# Antibody variants against a bacterial HPt domain

The target is a bacterial protein containing a histidine phosphotransfer (HPt) domain. Its site is mostly helical, with hydrophobic side chains lying among acidic and basic patches.

Target sequence: MLNWDYLNEISGGDSEFIAELLNDFLNSAPALLAQIEQAIARDDAAALTRAAHTLKGSARSIGAESLAEYALALEQLGKSGQLANAPEAWQSLSEQWTQLQRYLDAHLQRNAA

Starting antibody Fv: VH: QITLKESGPTLVKPTQTLTLTCSFSGFSLFTSGDDFGWIRQPPGKALEWLALINWPDNKGHTTSLKTRLTISKDTSKNQVVLTMTNMDPVDTATYYCARDDETSRDPIIGLAIWGQGTTVTVSS VL: ELVLTQPPSVSAAPGQKVTISCSGSSSYLRVHEVSWYQQLPGTAPKLLIYDDNERPSGIPDRFSGSKSGTSATLGITGLQTGDEADYYCGTEHALLLIHVFGGGTELTVL

Co-folded model of the target and the binder:
């Protein structure tokens, strides 16, 4: 689910810093996902592009490369104005987010113990 | 066309609090993911990022100055405000505000729109 | 700690090509976008490149950006005397909302 080589390199192996970074992502991602959904509902290509871009950068910051690829797909639909395809891409992103959230919850609960 | 203008005192004394205001005109859109940053440049030196505020009002500050900086926005006035406490002569610089450009169908993500800057001198 | 390193100066003749490098930590720039800014003498910076290689409207295509690994490059072809400026790279950590500029590169057109 995460690129651990990346996380260990940027953190110097500091497990507490990594845990903080993962928690920051868990706290911020739901708002970005809501913004993407709202932008699609409003047919707002600019808002879709910005929210997807931010989610992509946030996912990359924790090494969540797969989630970042799904966010990139939505960013590209926003840039091109092809919002007709956005609901299906949104569904795929939301499913990937659910899987990542479970992974992160399990990892952080074990580390917190 | 969006334009930005920094305003505030041009001379402050050491230990005083600096308050700078960034006002923009053209469009009054704080509702669609606006990001604003404050950057400074000491005379003859490199650009230094200070703080950023995004939609939905999340904030970031440069680590070395985090305890001295406050950034906020006032959507009713189309303003972003930077406060910097305990000013010192080394804080003498030109202060810029900047934002992204959301006015096009292909929005530019990055510091696309800059104010002209305001020079602040800190001297006793 | 995120530090962006640029050469302090570069020079080339009118009509030639120049490149300006921007180097960061080994993994950070690999996964984070780089922007480039031009600052003409006595003026505010201007965005030249965002998202590693995108140009805002009004920036001529003789300005280009690329990124490979932990290094980003600004390329300028067909150099003009009006290109004499300081050039900065920048990057942002979208999750932590922190931003860093490089130290700047002074371009001289000789």
């Amino acid at each position: 689910m995460l690129n651990w080589d990346y996380l260990n390199e940027i953190s110097g192996g500091d497990s507490e810093f990594i845990a903080e970074l993962l928690n920051d992502f868990l706290n911020s991602a739901p708002a970005l996902l809501a913004q993407i959904e709202q932008a699609i509902a409003r047919d707002d290509a600019a808002a879709l592009t910005r929210a997807a871009h931010t989610l992509k950068g946030s996912a990359r910051s924790i090494g969540a490369e797969s989630l970042a690829e799904y966010a990139l797909a939505l960013e590209q639909l926003g840039k091109s104005g092809q919002l007709a395809n956005a609901p299906e891409a949104w569904q795929s992103l939301s499913e990937q987010w659910t899987q990542l959230q479970r992974y992160l919850d399990a990892h952080l609960q074990r580390n917190a113990a | 066309q969006i334009t930005l203008k920094e305003s505030g005192p041009t001379l402050v004394k050491p230990t005083q609090t600096l308050t700078l205001t960034c006002s923009f005109s053209g469009f009054s859109l704080f509702t669609s993911g606006d990001d604003f940053g404050w950057i400074r440049q000491p005379p003859g030196k490199a650009l230094e990022w200070l703080a950023l505020i995004n939609w939905p009002d999340n904030k970031g500050h440069t680590t070395s100055l985090k305890t001295r900086l406050t950034i906020s926005k006032d959507t009713s006035k189309n303003q972003v405000v930077l406060t910097m406490t305990n000013m010192d002569p080394v804080d003498t610089a030109t202060y810029y505000c900047a934002r992204d450009d959301e006015t096009s169908r292909d929005p530019i993500i990055g510091l696309a729109i800059w104010g002209q800057g305001t020079t602040v001198t800190v001297s006793s | 700690e995120l530090v962006l390193t640029q050469p302090p100066s570069v020079s080339a003749a009118p009509g030639q090509k120049v490149t300006i490098s921007c180097s960061g930590s080994s993994s950070y720039l690999r996964v984070h976008e780089v922007s480039w800014y031009q600052q003409l003498p006595g003026t505010a910076p201007k965005l030249l490149i965002y998202d590693d290689n995108e140009r805002p409207s009004g920036i001529p295509d003789r300005f280009s950006g690329s990124k490979s690994g932990t290094s980003a490059t600004l390329g300028i072809t067909g150099l003009q005397t009006g290109d004499e400026a300081d050039y900065y790279c920048g990057t942002e950590h979208a999750l932590l909302l922190i931003h860093v500029f490089g130290g700047g590169t002074e371009l001289t057109v000789l």

All structures and binding outcomes were computed from modelled interfaces, not measured. The prefixes H: and L: mark the binder's heavy and light chains, each numbered sequentially; unprefixed residues belong to the target.

## Round 1: L:H93R and L:L95N

Both edits lay in CDR-L3, where L:His93 touched Ser61 and L:Leu95 nestled among Leu21, Asp24, Phe25, Ser58 and Ser61. Following the pair, predicted binding was reduced, and the starting design remained the current lead.

The variant could not be placed reliably on the target. Losing a hydrophobic contact is a plausible cause, but the two effects cannot be separated.

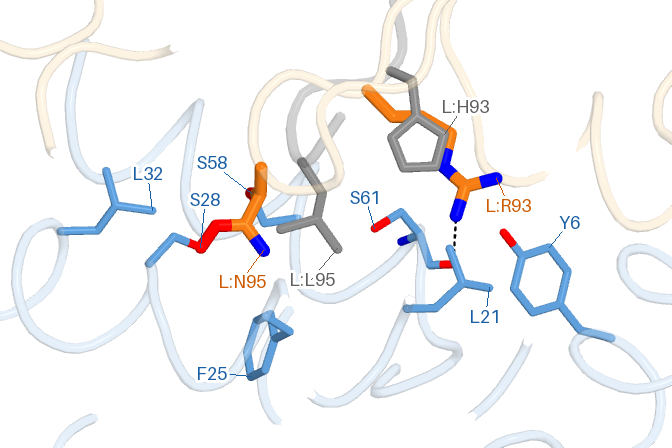
L:L95N and L:H93R are shown with old side chains gray, new ones orange, and target residues, including Leu21, Phe25 and Ser61, blue. These views use one predicted model apiece and draw its polar contacts as dashes; the description keeps to bonds found in a majority of the models.

## Round 2: H:I109Y

In CDR-H3, H:Ile109 rested against His53. With tyrosine in its place, predicted affinity increased, and the variant became the current lead.

The ring kept the His53 contact and may have suited the flat imidazole better than branched isoleucine did. Elsewhere, H:Trp55 gained contacts with Leu32, Ala51 and Thr54 while salt bridges to Arg50 and Lys56 lapsed, so the benefit may have been partly indirect.

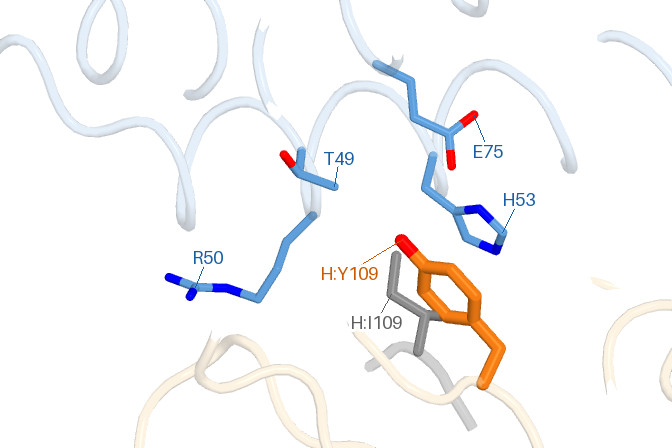
H:I109Y is shown with Thr49, Arg50, His53 and Glu75.

## Round 3: L:L95T

In the current lead, L:Leu95 lay against Leu21, Asp24 and Phe25. Once the binder acquired threonine there, the modelled complex was less stable, and leucine stayed.

Threonine touched Leu21 and Ile62 and hydrogen-bonded to Ser61 and the Ser58 backbone, but no longer reached Phe25. These polar bonds apparently could not replace leucine's nonpolar packing.

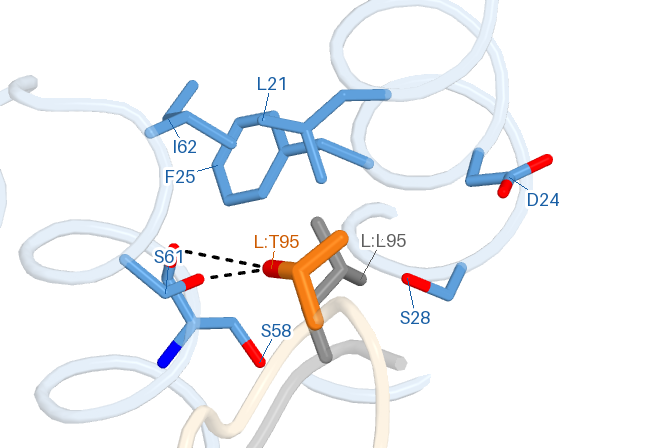
L:L95T is shown with Leu21, Phe25, Ser58, Ser61 and Ile62.

## Round 4: H:P56N

H:Pro56, in CDR-H2, had no lasting contact with the target. Given asparagine, computed binding rose, and the edit was carried forward.

H:Asn56 hydrogen-bonded to Gln35, a natural partner for another amide. That bond, release from proline's backbone constraint, or both may have helped.

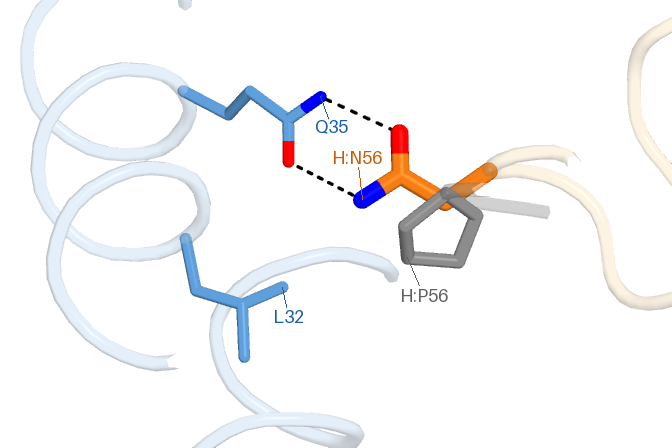
H:P56N is shown with Leu32 and Gln35.

## Round 5: H:R105S and L:S27Y

H:Arg105 of CDR-H3 leaned on Ala45 and Lys79, while L:Ser27 of CDR-L1 hydrogen-bonded to Glu9. Following both edits, predicted binding was reduced, and neither was kept.

H:Ser105 only grazed Lys79. L:Tyr27 spread over Asp5, Tyr6 and Glu9 but lacked the hydrogen bond. Either loss could have contributed.

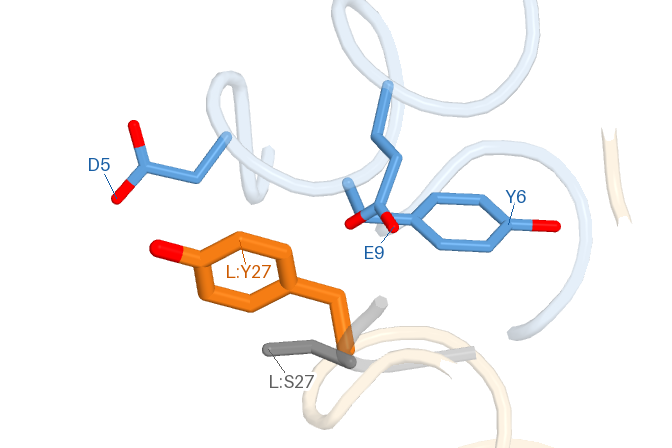
L:S27Y is shown with Asp5, Tyr6 and Glu9, the old binder overlaid on the new pose.

## Round 6: H:Y109G

This edit removed the H:Tyr109 ring that lay against His53. Relative to the current lead, predicted affinity decreased, so tyrosine was retained.

Glycine made no persistent contact, and new interactions with Arg50 elsewhere did not compensate. Having no side chain probably left a gap or loosened the loop.

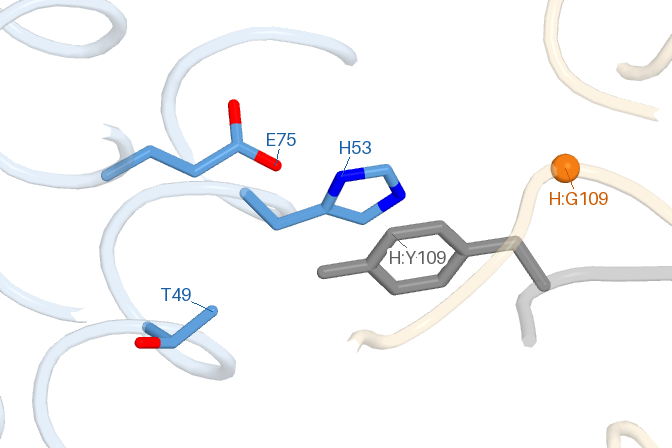
H:Y109G is shown with Thr49, His53 and Glu75.

## Round 7: H:G33Y and L:L96R

H:Gly33 in CDR-H1 scarcely reached Arg50, and L:Leu96 in CDR-L3 touched Leu21. With both edits, the complex was predicted to be more stable, making this the current lead.

H:Tyr33 packed against Ala47 and Arg50, hydrogen-bonding to Arg42 and, through its backbone, to Arg50. L:Arg96 preserved the Leu21 contact and added a salt bridge to Asp24, as befits a long aliphatic stem with a charged tip. H:Asp35 and H:Asp100 also paired with Arg50. Neither edit can be credited alone.

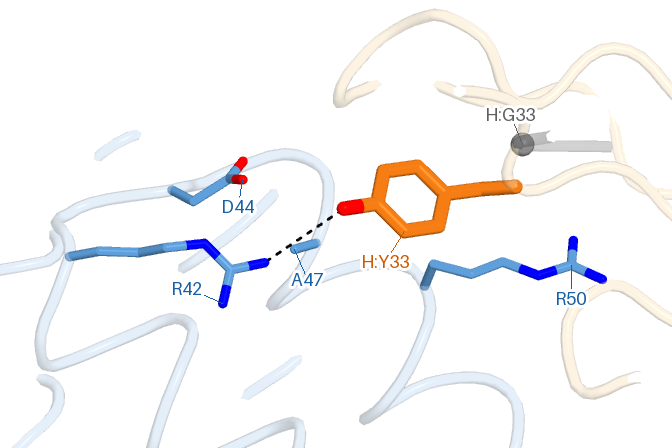
H:G33Y is shown with Arg42, Asp44, Ala47 and Arg50.

## Round 8: H:Y109N

H:Tyr109, still against His53, was exchanged for a small amide. Computed binding stayed about level, and the current lead stood.

Asparagine hardly met His53, but H:Pro107 now packed there and H:Asp106 formed a salt bridge with Lys79. In this background, the loop seemingly could compensate for the missing ring.

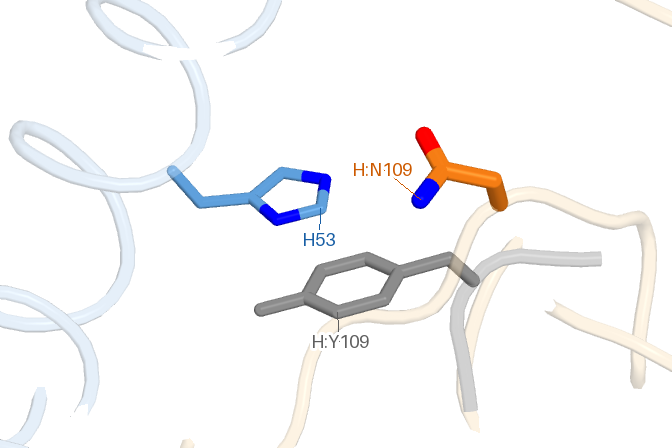
H:Y109N is shown with His53, the old binder overlaid on the new pose.

## Round 9: H:N56D

Aspartate replaced H:Asn56, the hydrogen-bond partner of Gln35. Following this edit, predicted binding was reduced, and asparagine stayed.

Aspartate merely brushed Gln35, and H:Tyr33 and H:Asp35 lost bonds to Arg50. A carboxylate lacks the amide's hydrogen-bond donor and is costlier to strip of water, which may explain the penalty.

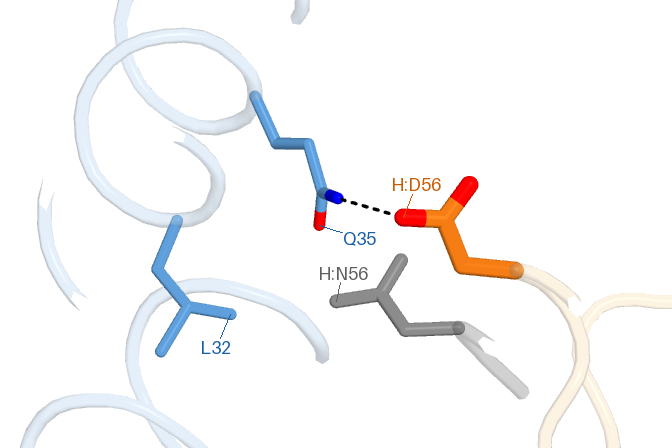
H:N56D is shown with Leu32 and Gln35.

## Round 10: H:N56T

The same asparagine, bonded to Gln35, was changed to threonine. Predicted affinity was roughly maintained, leaving the current lead in place.

Threonine made only glancing contact with Gln35. The hydrogen bond thus appeared dispensable when the residue stayed small and neutral.

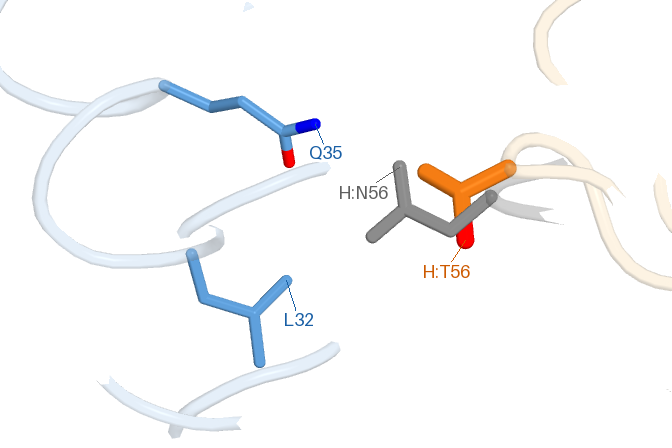
H:N56T is shown with Leu32 and Gln35.

## Round 11: H:D35Q

H:Asp35 in CDR-H1 formed a salt bridge with Arg50. With glutamine there, the modelled complex was about as stable as before, and the edit was not adopted.

Glutamine found no regular partner, and H:Trp55 lost contacts with Leu32, Ala51 and Thr54. The contacts do not explain why these losses were tolerated.

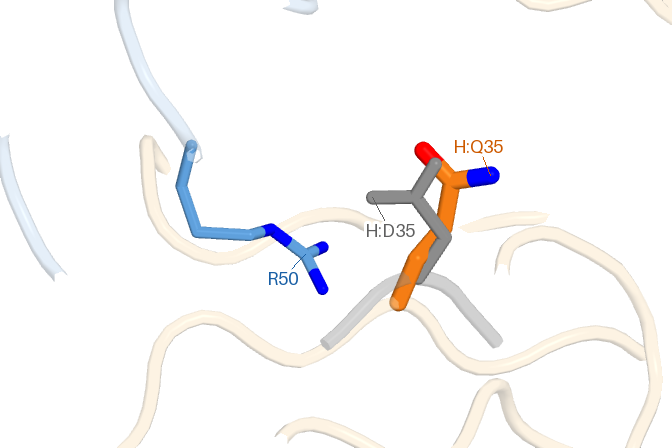
H:D35Q is shown with Arg50.

## Round 12: L:H93N

L:His93 sat against Ser61. Given asparagine instead, computed binding held roughly level, and histidine remained.

Asparagine hydrogen-bonded to the same serine, suggesting that one modest interaction could substitute for another.

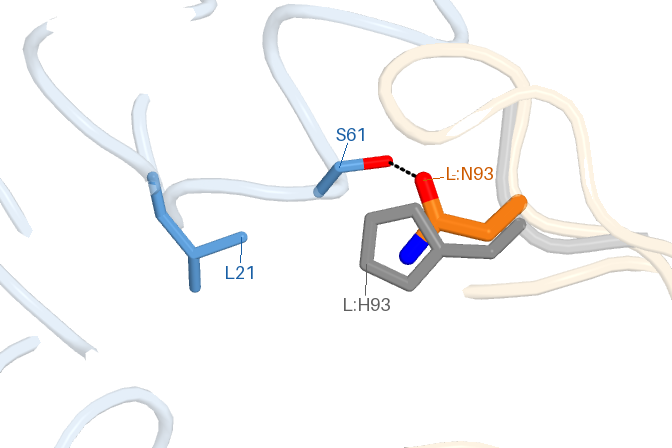
L:H93N is shown with Leu21 and Ser61.

## Round 13: H:Y33I and L:S27A

H:Tyr33 engaged Arg42, Ala47 and Arg50, while L:Ser27 touched Tyr6 and hydrogen-bonded to Glu9. Following the two edits, predicted binding was essentially unaltered, and the current lead was kept.

Isoleucine packed against Ala46 and Arg50 and retained the backbone bond to Arg50; alanine still touched Tyr6 and Glu9. The lost hydrogen bonds to Arg42 and Glu9 may therefore have mattered little.

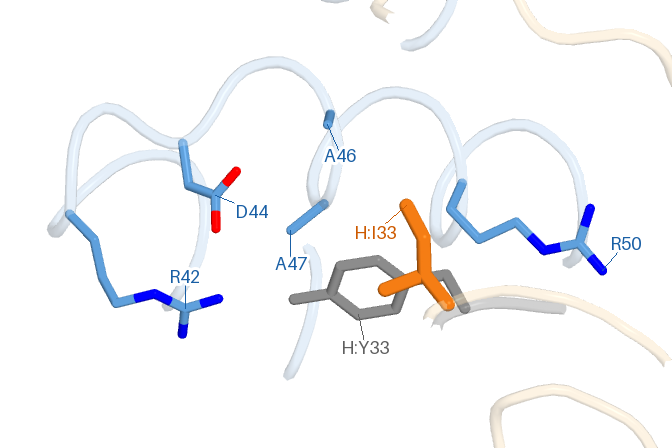
H:Y33I is shown with Arg42, Ala46, Ala47 and Arg50.

## Round 14: H:Y109H

Histidine took the place of H:Tyr109 beside His53. Expected affinity was about the same as for the current lead, which kept its tyrosine.

The smaller ring also lay against His53, suggesting that tyrosine's hydroxyl was not essential here.

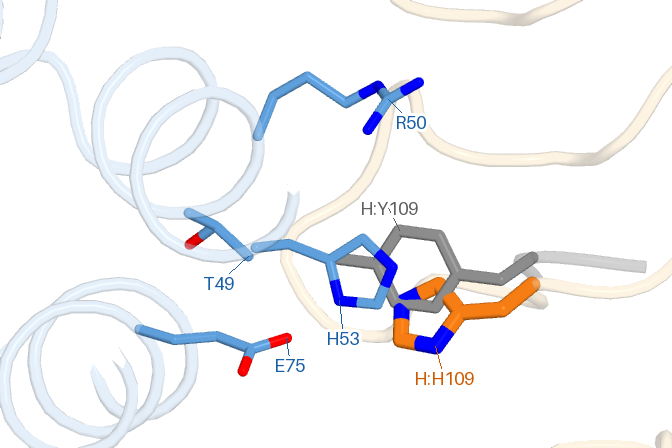
H:Y109H is shown with Thr49, Arg50, His53 and Glu75.

## Round 15: H:E102W

H:Glu102 in CDR-H3 touched Arg50, though without its original salt bridge. Once it became tryptophan, the complex was predicted to be more stable, and the variant became the current lead.

The indole covered Thr49, Arg50 and His53, and H:Tyr109 gained a hydrogen bond to Lys79. A broad ring probably used this helical surface better than an unpaired carboxylate, since arginine and histidine both offer flat faces for packing.

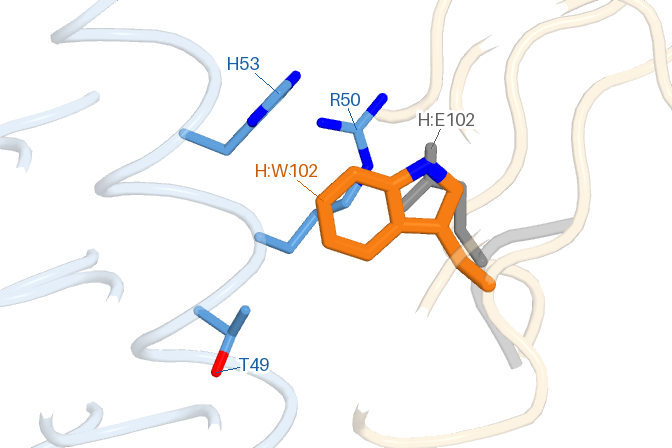
H:E102W is shown with Thr49, Arg50 and His53.

## Round 16: H:N56H

H:Asn56, hydrogen-bonded to Gln35, gave way to histidine. Given this edit, computed binding dropped, and asparagine was retained.

Histidine both bonded to and packed against Gln35, so the contacts do not account for the decline. Its greater bulk is one possible cause.

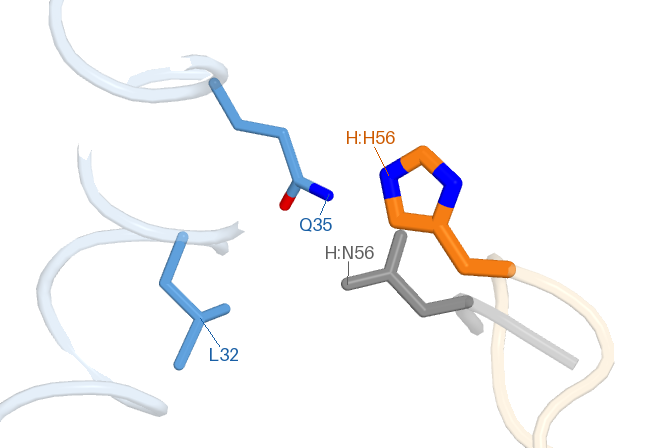
H:N56H is shown with Leu32 and Gln35.

## The resulting design

The best design, from round 15, carried H:G33Y, H:P56N, H:E102W, H:I109Y and L:L96R. It was predicted to bind far better than the start, with a confidently modelled interface.

Final sequence: VH: QITLKESGPTLVKPTQTLTLTCSFSGFSLFTSYDDFGWIRQPPGKALEWLALINWNDNKGHTTSLKTRLTISKDTSKNQVVLTMTNMDPVDTATYYCARDDWTSRDPIYGLAIWGQGTTVTVSS VL: ELVLTQPPSVSAAPGQKVTISCSGSSSYLRVHEVSWYQQLPGTAPKLLIYDDNERPSGIPDRFSGSKSGTSATLGITGLQTGDEADYYCGTEHALRLIHVFGGGTELTVL

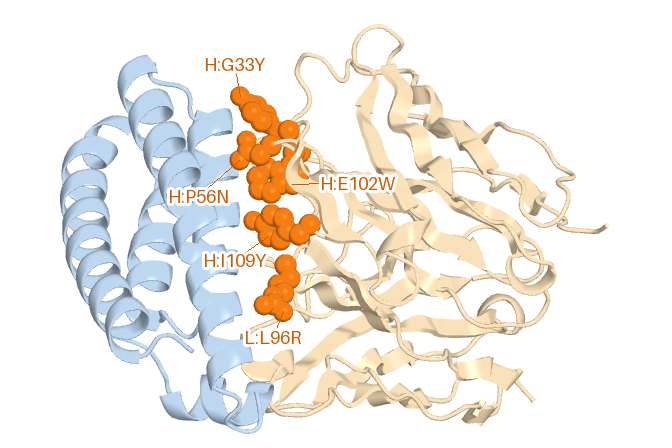
The final complex is shown with the target pale blue, the binder pale orange, and side chains differing from the start as orange spheres.

## What the target wants from a binder

On the heavy chain, the predictions favor broad packing over Thr49, Arg50 and His53, with tryptophan at H:102 and tyrosine or isoleucine at H:33. H:Trp55, never varied, extended this surface to Leu32 and Thr54. At H:109 they favor tyrosine over isoleucine or glycine, with histidine and asparagine tolerated. Facing Gln35, they favor a small, neutral, polar H:56, such as asparagine or threonine, over proline, aspartate or histidine.

On the light chain, the predictions favor leucine at L:95 against Leu21 and Phe25. Arginine at L:96 complemented Glu20 and Asp24, although it was introduced only together with H:G33Y. They argue against a small polar residue at L:95, even one that adds hydrogen bonds, and against combining H:R105S with L:S27Y.